Student: How can an antibody grip a site where greasy side chains sit among acids, histidines and a loop offering backbone hydrogen bonds? The target is coenzyme PQQ synthesis protein D from Rickettsiella, possibly one domain of it.

Target: MIQENQFNLDAPIGLASGFRLQWEKSQARYVLLYPEGMITLNTTAAEILKLCDGYRSITTIISALHTQYKHGAILHLTEDTHHFLITALQKGWLTVF

Starting Fv: VH: DVQLQESGPSLVKPSQTLSLTCSVTGDSLTGKIWSWIRKFPGNRLEYMGFVFAEGIYYYNPSLKSRISITRDTSKNQYYLDLNSVTTEDTATYYCANSSRGYWGQGTLVTVSA VL: DIVLTQSPATLSVTPGNSVSLSCRASQSVSDNLHWYQQKSHESPRLLIKYATELESGIPSRFSGSGSGTDFTLSINSVETEDFGMYFCQQEYSLPITFGGGTKLEIK

This is the structural model for those sequences.
Amino acid sequence: MIQENQFNLDAPIGLASGFRLQWEKSQARYVLLYPEGMITLNTTAAEILKLCDGYRSITTIISALHTQYKHGAILHLTEDTHHFLITALQKGWLTVF
Amino acid sequence: DVQLQESGPSLVKPSQTLSLTCSVTGDSLTGKIWSWIRKFPGNRLEYMGFVFAEGIYYYNPSLKSRISITRDTSKNQYYLDLNSVTTEDTATYYCANSSRGYWGQGTLVTVSA
Amino acid sequence: DIVLTQSPATLSVTPGNSVSLSCRASQSVSDNLHWYQQKSHESPRLLIKYATELESGIPSRFSGSGSGTDFTLSINSVETEDFGMYFCQQEYSLPITFGGGTKLEIK
């Protein structure tokens, strides 16, 4: 179960220390690199993580996605983005600033 | 067990604002889309819009700037305001959760002088 | 707006027989097509999500098929409780739109 109230969700979100978003040419997709390994990302996860720049809150990230993606399951995207960000914060991929 | 229930007036005069409340039990409003949908006489369904969070909502362009959907997480309620109604806004109004697996019972609102 | 065209408008069937209801989209909606049943004086009831996924609690005599622009709801061995209106709905693109419905009635 995801515990939203563990985090100040009005605060900006960015990659945790040591994590880096990188295009992996051999797989033709983005990966999330960290000192002990890497995490393969689907297209949606990569687009969300590009917006986690340390200046955008969860709400602002979702708003930016709405602007970028005018078609294709926007209700679905809204909830999935929220869920992804909370999960990534809990896993320590992201941190609040 | 998620339950949604619409409440509000059944009769509204033209040019007034139609205001409805959806009371939600069995789930939290936070982190989810909450929708308003209406069914006109003749069985035509129209998706009106949703609220998700502060500053994140969507309104069907067919309603132009007449619609507002808001929420109050402390009461676990969300609201529909439809301004400047006409007889063409006569419909059964439903609230529904994001998956639309849970709907309210619907409330008939008649717009008549 | 994506227009969903349902056919036939009315379908008369004897209980025990099987039927198929059509929904065609004006442009591709991928698999973002859902089916609802609405009986008189009731709210819509979700039957099928994402074209083919049976919603929890829905009898297995209901099934969905299709992708892109052409979608079918099938009811194997129609029961008396199945009579009512059936709507398709897309959420691929905003605004979300619904089909005009198919009335399933007793023959």

Tutor: It has to cover the nonpolar surface while giving the polar groups partners. Every structure here is predicted, and every binding change is a computational model's judgment, not a measurement. Numbering is sequential along each chain; binder residues carry VH or VL, and the rest are the target's.

Initially, VH Ile33, VH Phe50 and VL Ile96 surround Leu75, VH Phe52 lies along the helix bearing Glu79 and His82, and the third VL loop bonds to the backbone of Gly72 and Ala73.

Student: What does VH Gly31→Arg do?

Tutor: This candidate is level with the start by the score, so it is not kept. Glycine only grazes Glu4, Glu79 and His82. Arginine rests against His82 but forms no salt bridge with either acid, and VH Phe52 loses Ile62.

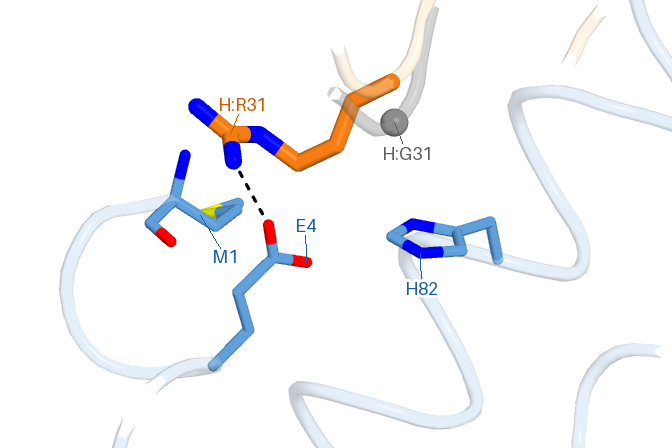
VH Gly31→Arg near Met1, Glu4 and His82, with the old side chain gray, the new one orange and target residues blue. Here and below, any dashes link polar atoms that lie close in one sampled model; some don't hold up in repeat predictions, and the text doesn't count them.

Student: And VL Glu91→Thr/Ser93→Gly?

Tutor: It is inferior by the score. In the start, VL Glu91 makes a main-chain hydrogen bond with Ala73, and VL Ser93 brushes His71 and Gly72. The candidate has no reliable placement, so its contacts cannot explain the loss.

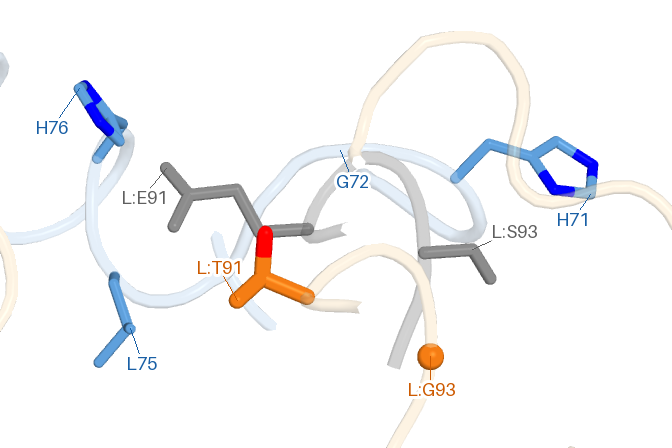
VL Glu91→Thr/Ser93→Gly beside His71, Gly72, Leu75 and His76.

Student: What about VH Glu54→Gln/VL Asp31→Ser?

Tutor: The score finds them equivalent, and the start remains the current lead. VH 54 skims Thr59 either way, and VL 31 never holds a contact, so these charges probably matter little.

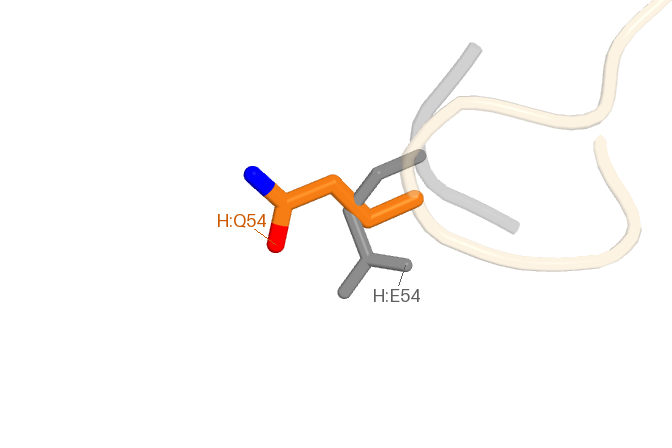
VH Glu54→Gln, with no target residue near enough to draw.

Student: How does VH Ala53→Gln fare?

Tutor: It is far superior by the score and becomes the current lead. Alanine has no lasting contact, whereas glutamine hydrogen-bonds to Glu4 and leans on His82. Its length and amide seem suited to reaching that acid.

The pose also moves. VH Arg100 gains a salt bridge with Glu79, VH Ser99 meets His76, and VL Asn32 bonds to the Ala73 backbone. Meanwhile, VH Ser98 loses its bond to Glu79, and contacts with Thr59 and Ile62 are lost.

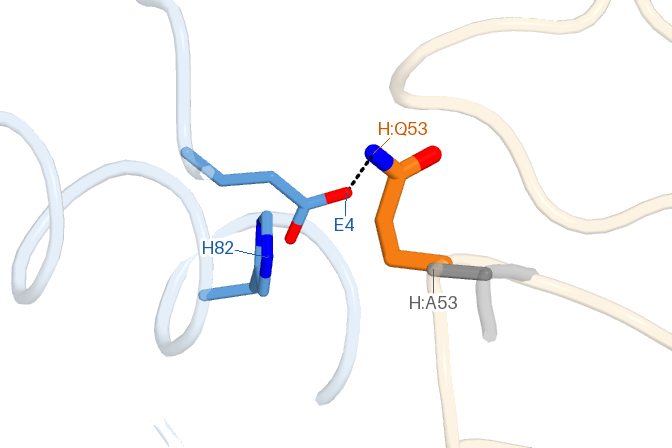
VH Ala53→Gln with Glu4 and His82, the old binder overlaid on the new pose.

Student: And VH Gln53→Tyr?

Tutor: By the score, that is far inferior. Tyrosine contacts and hydrogen-bonds to His82, but the bond to Glu4 disappears, as does a main-chain bond from VL Glu91 to Ile74. A rigid ring apparently cannot replace the flexible amide.

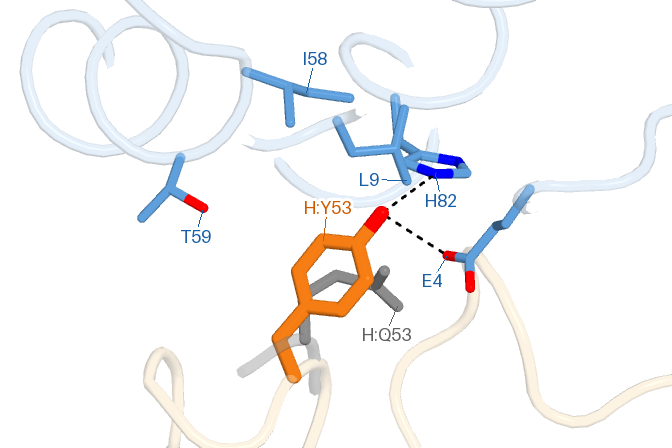
VH Gln53→Tyr among Glu4, Leu9, Ile58, Thr59 and His82, the old binder overlaid on the new pose.

Student: What comes of VH Lys32→Tyr/VL Glu91→Gln?

Tutor: A far inferior candidate by the score. Tyrosine lies against Glu79 and His83, where lysine only grazes Glu79. In the current lead, VL Glu91 touches Ala73 and Leu75 and bonds to the backbone of Ile74 and Leu75; glutamine trades all that for a bond to His76. VH Gln53 also loses its partners. Neither swap can be blamed alone.

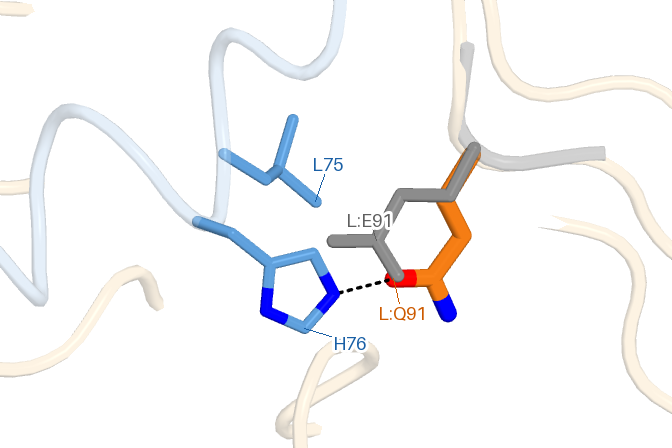
VL Glu91→Gln near Leu75 and His76, the old binder overlaid on the new pose.

Student: And VL Asn32→Val/Tyr92→Arg?

Tutor: This pair is superior by the score and joins the current lead. Valine gives up asparagine's bonds to the Gly72 and Ala73 backbone and nestles against both residues, whose smallness may suit a compact nonpolar neighbour. Arginine keeps tyrosine's contact with Lys70 and adds a bond to its backbone.

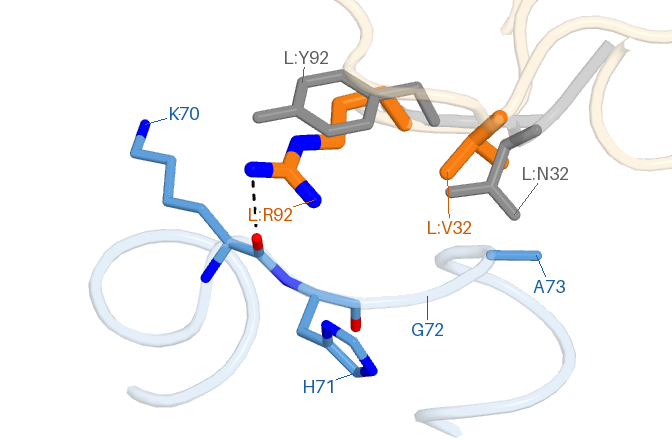
VL Asn32→Val/Tyr92→Arg along Lys70, His71, Gly72 and Ala73.

Student: What happens with VH Gln53→His/VL Tyr50→Phe?

Tutor: The score rates it far inferior. Histidine leaves Glu4 and His82 to bond with Thr59, while phenylalanine keeps Ala73 and adds His76. Losing Glu4 echoes the tyrosine result at VH 53, though the VL swap may contribute.

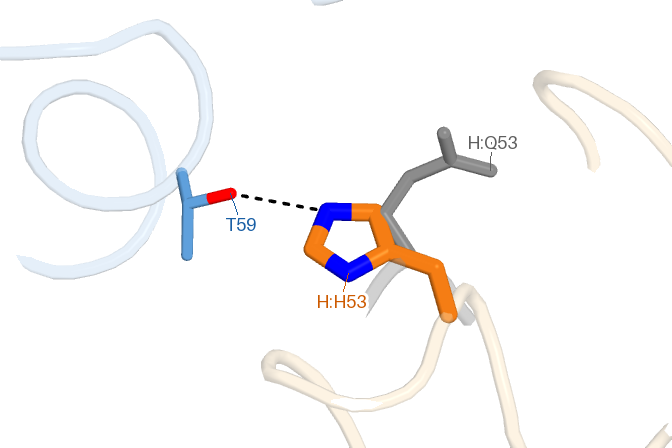
VH Gln53→His by Thr59, the old binder overlaid on the new pose.

Student: How about VH Ile33→Leu/VL Glu91→Ile?

Tutor: Far inferior by the score. VH Ile33 normally touches Leu75, Thr78 and Glu79, with a backbone bond to the last, and VL Glu91 holds the loop. With both replaced, no dependable pose emerges, and their shares are unknown.

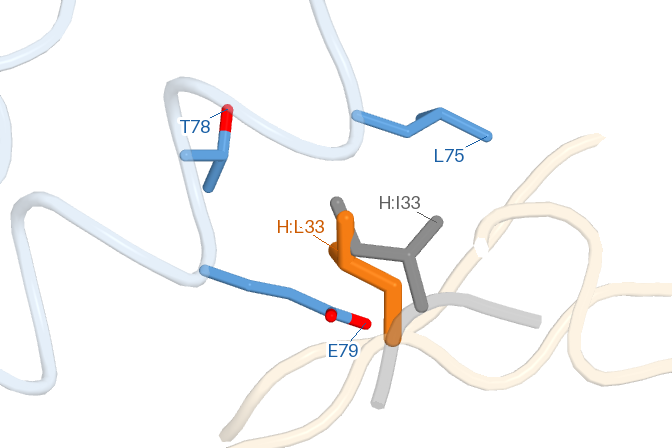
VH Ile33→Leu near Leu75, Thr78 and Glu79.

Student: And VH Phe52→Ser/Ser98→Gly?

Tutor: That candidate comes out inferior by the score. Phenylalanine covers Thr78, Glu79 and His82, whereas serine hardly reaches His82. VH 98 skims Leu75 in both designs. The binder shifts, gaining contacts through VH 30 to 32 but losing Glu4. The missing ring is the likelier cause, though it is not isolated.

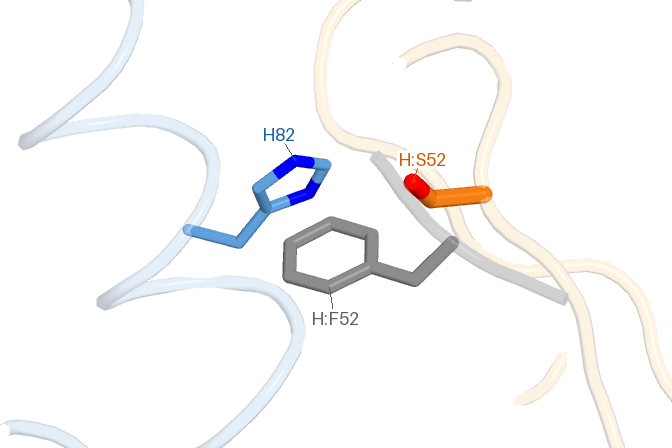
VH Phe52→Ser near His82, the old binder overlaid on the new pose.

Student: What does reversing one swap, VL Arg92→Tyr, show?

Tutor: The two are comparable by the score, and arginine stays. Tyrosine still touches Lys70, without the backbone bond. That suggests VL Val32 supplies most of the pair's earlier gain.

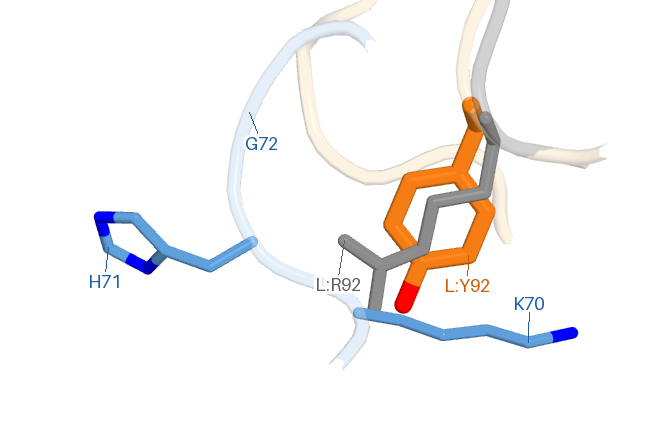
VL Arg92→Tyr beside Lys70, His71 and Gly72.

Student: And VL Val32→Tyr/Arg92→Tyr?

Tutor: Here the result is far inferior by the score. VL Tyr32 still touches Gly72 and Ala73, but VL Tyr92 moves from Lys70 to His71 and Gly72, and VH Gln53 loses Glu4 and His82. Since VL Tyr92 alone is tolerated, the bulk at VL 32 probably displaces the binder.

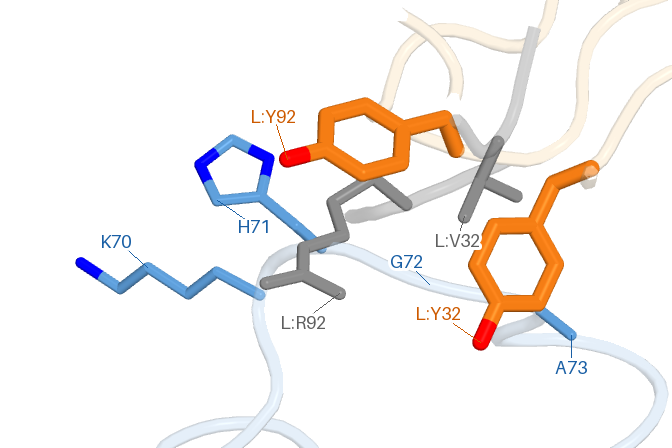
VL Val32→Tyr/Arg92→Tyr along Lys70, His71, Gly72 and Ala73.

Student: What about VL Glu91→Tyr alone?

Tutor: By the score it is far inferior, and the model cannot place it with confidence. Glutamate's carboxylate can accept a hydrogen bond from the Leu75 backbone. Tyrosine presumably cannot reproduce that fit, nor perhaps can the threonine, glutamine and isoleucine tried alongside other swaps.

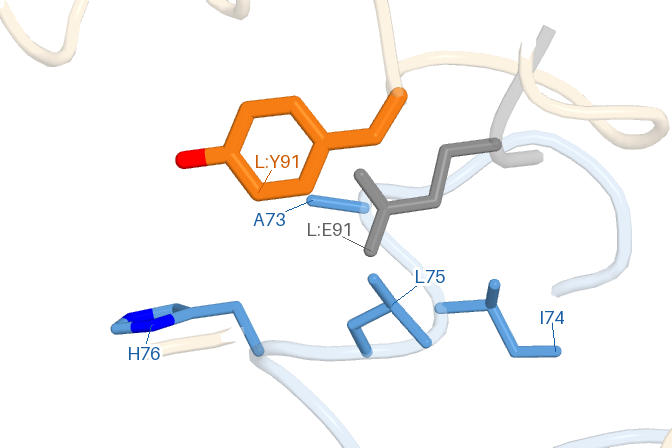
VL Glu91→Tyr near Ala73, Ile74, Leu75 and His76.

Student: And VL Ile96→Leu?

Tutor: It roughly ties by the score, so isoleucine remains. Both isomers sit against Leu75, suggesting either shape serves. An added backbone bond between VH Ser99 and His76 brings no clear benefit.

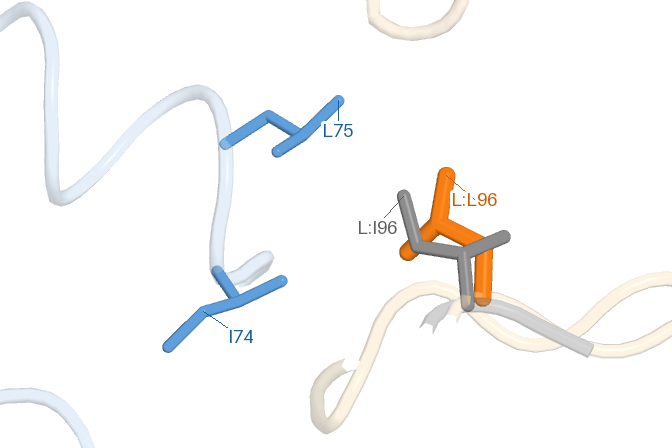
VL Ile96→Leu beside Ile74 and Leu75.

Student: How does VH Gly31→Leu/Gly55→Arg compare?

Tutor: It is superior by the score and takes over as the current lead. The glycines merely brush Glu79 and Thr59, respectively. Leucine now reaches Ile2, while arginine lies against Leu9 and Ile58, forms a salt bridge with Asp10 and bonds through its backbone to Thr59. Arginine's hydrocarbon stem and charged tip plausibly suit that mixed patch, but the credit cannot be divided. VL Arg92 loses its bond to Lys70.

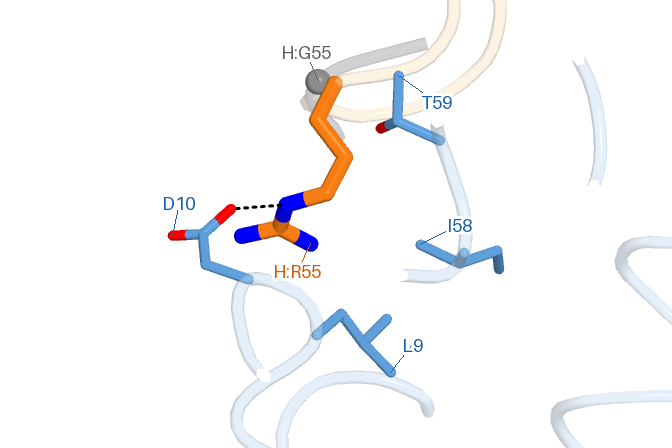
VH Gly55→Arg among Leu9, Asp10, Ile58 and Thr59.

Student: And VH Phe52→Tyr/VL Glu91→Tyr?

Tutor: The score puts it far inferior. The current lead's ring against the helix and glutamate against the loop are both altered, and no trustworthy pose results. VL Tyr91 does that on its own, so this says little about VH Tyr52.

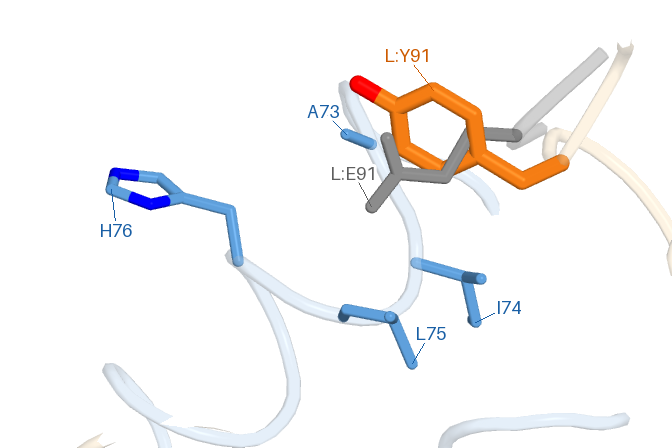
VL Glu91→Tyr near Ala73, Ile74, Leu75 and His76, the variant overlaid on the earlier design's pose.

Student: Which design is best overall?

Tutor: The one carrying VH Gly31→Leu/Ala53→Gln/Gly55→Arg and VL Asn32→Val/Tyr92→Arg. It is far superior to the start by the score, with a confidently predicted interface.

Final Fv: VH: DVQLQESGPSLVKPSQTLSLTCSVTGDSLTLKIWSWIRKFPGNRLEYMGFVFQERIYYYNPSLKSRISITRDTSKNQYYLDLNSVTTEDTATYYCANSSRGYWGQGTLVTVSA VL: DIVLTQSPATLSVTPGNSVSLSCRASQSVSDVLHWYQQKSHESPRLLIKYATELESGIPSRFSGSGSGTDFTLSINSVETEDFGMYFCQQERSLPITFGGGTKLEIK

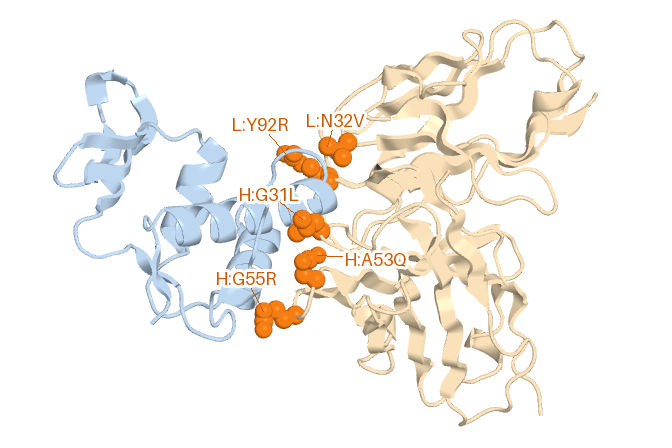
The final complex, with the target pale blue, the binder pale orange and side chains that differ from the start as orange spheres.

Student: So what does this target want?

Tutor: The predictions favor nonpolar cover for Leu75 from VH Ile33, VH Phe50 and isoleucine or leucine at VL 96, with VH Phe52 along the helix. They favor two polar anchors: VH Gln53 reaching Glu4, and VL Glu91 holding the backbone of Ile74 and Leu75. Compact valine suits VL 32, while VL 92 accepts arginine or tyrosine. VH Leu31 and VH Arg55, taken together, extend the interface to Ile2 and the patch around Asp10.

They argue against rings at VH 53 or VL 32, against replacing VL Glu91 and, less certainly, against shrinking VH Phe52. Extra contacts are no sure gain in predicted binding when they come at the cost of those anchors.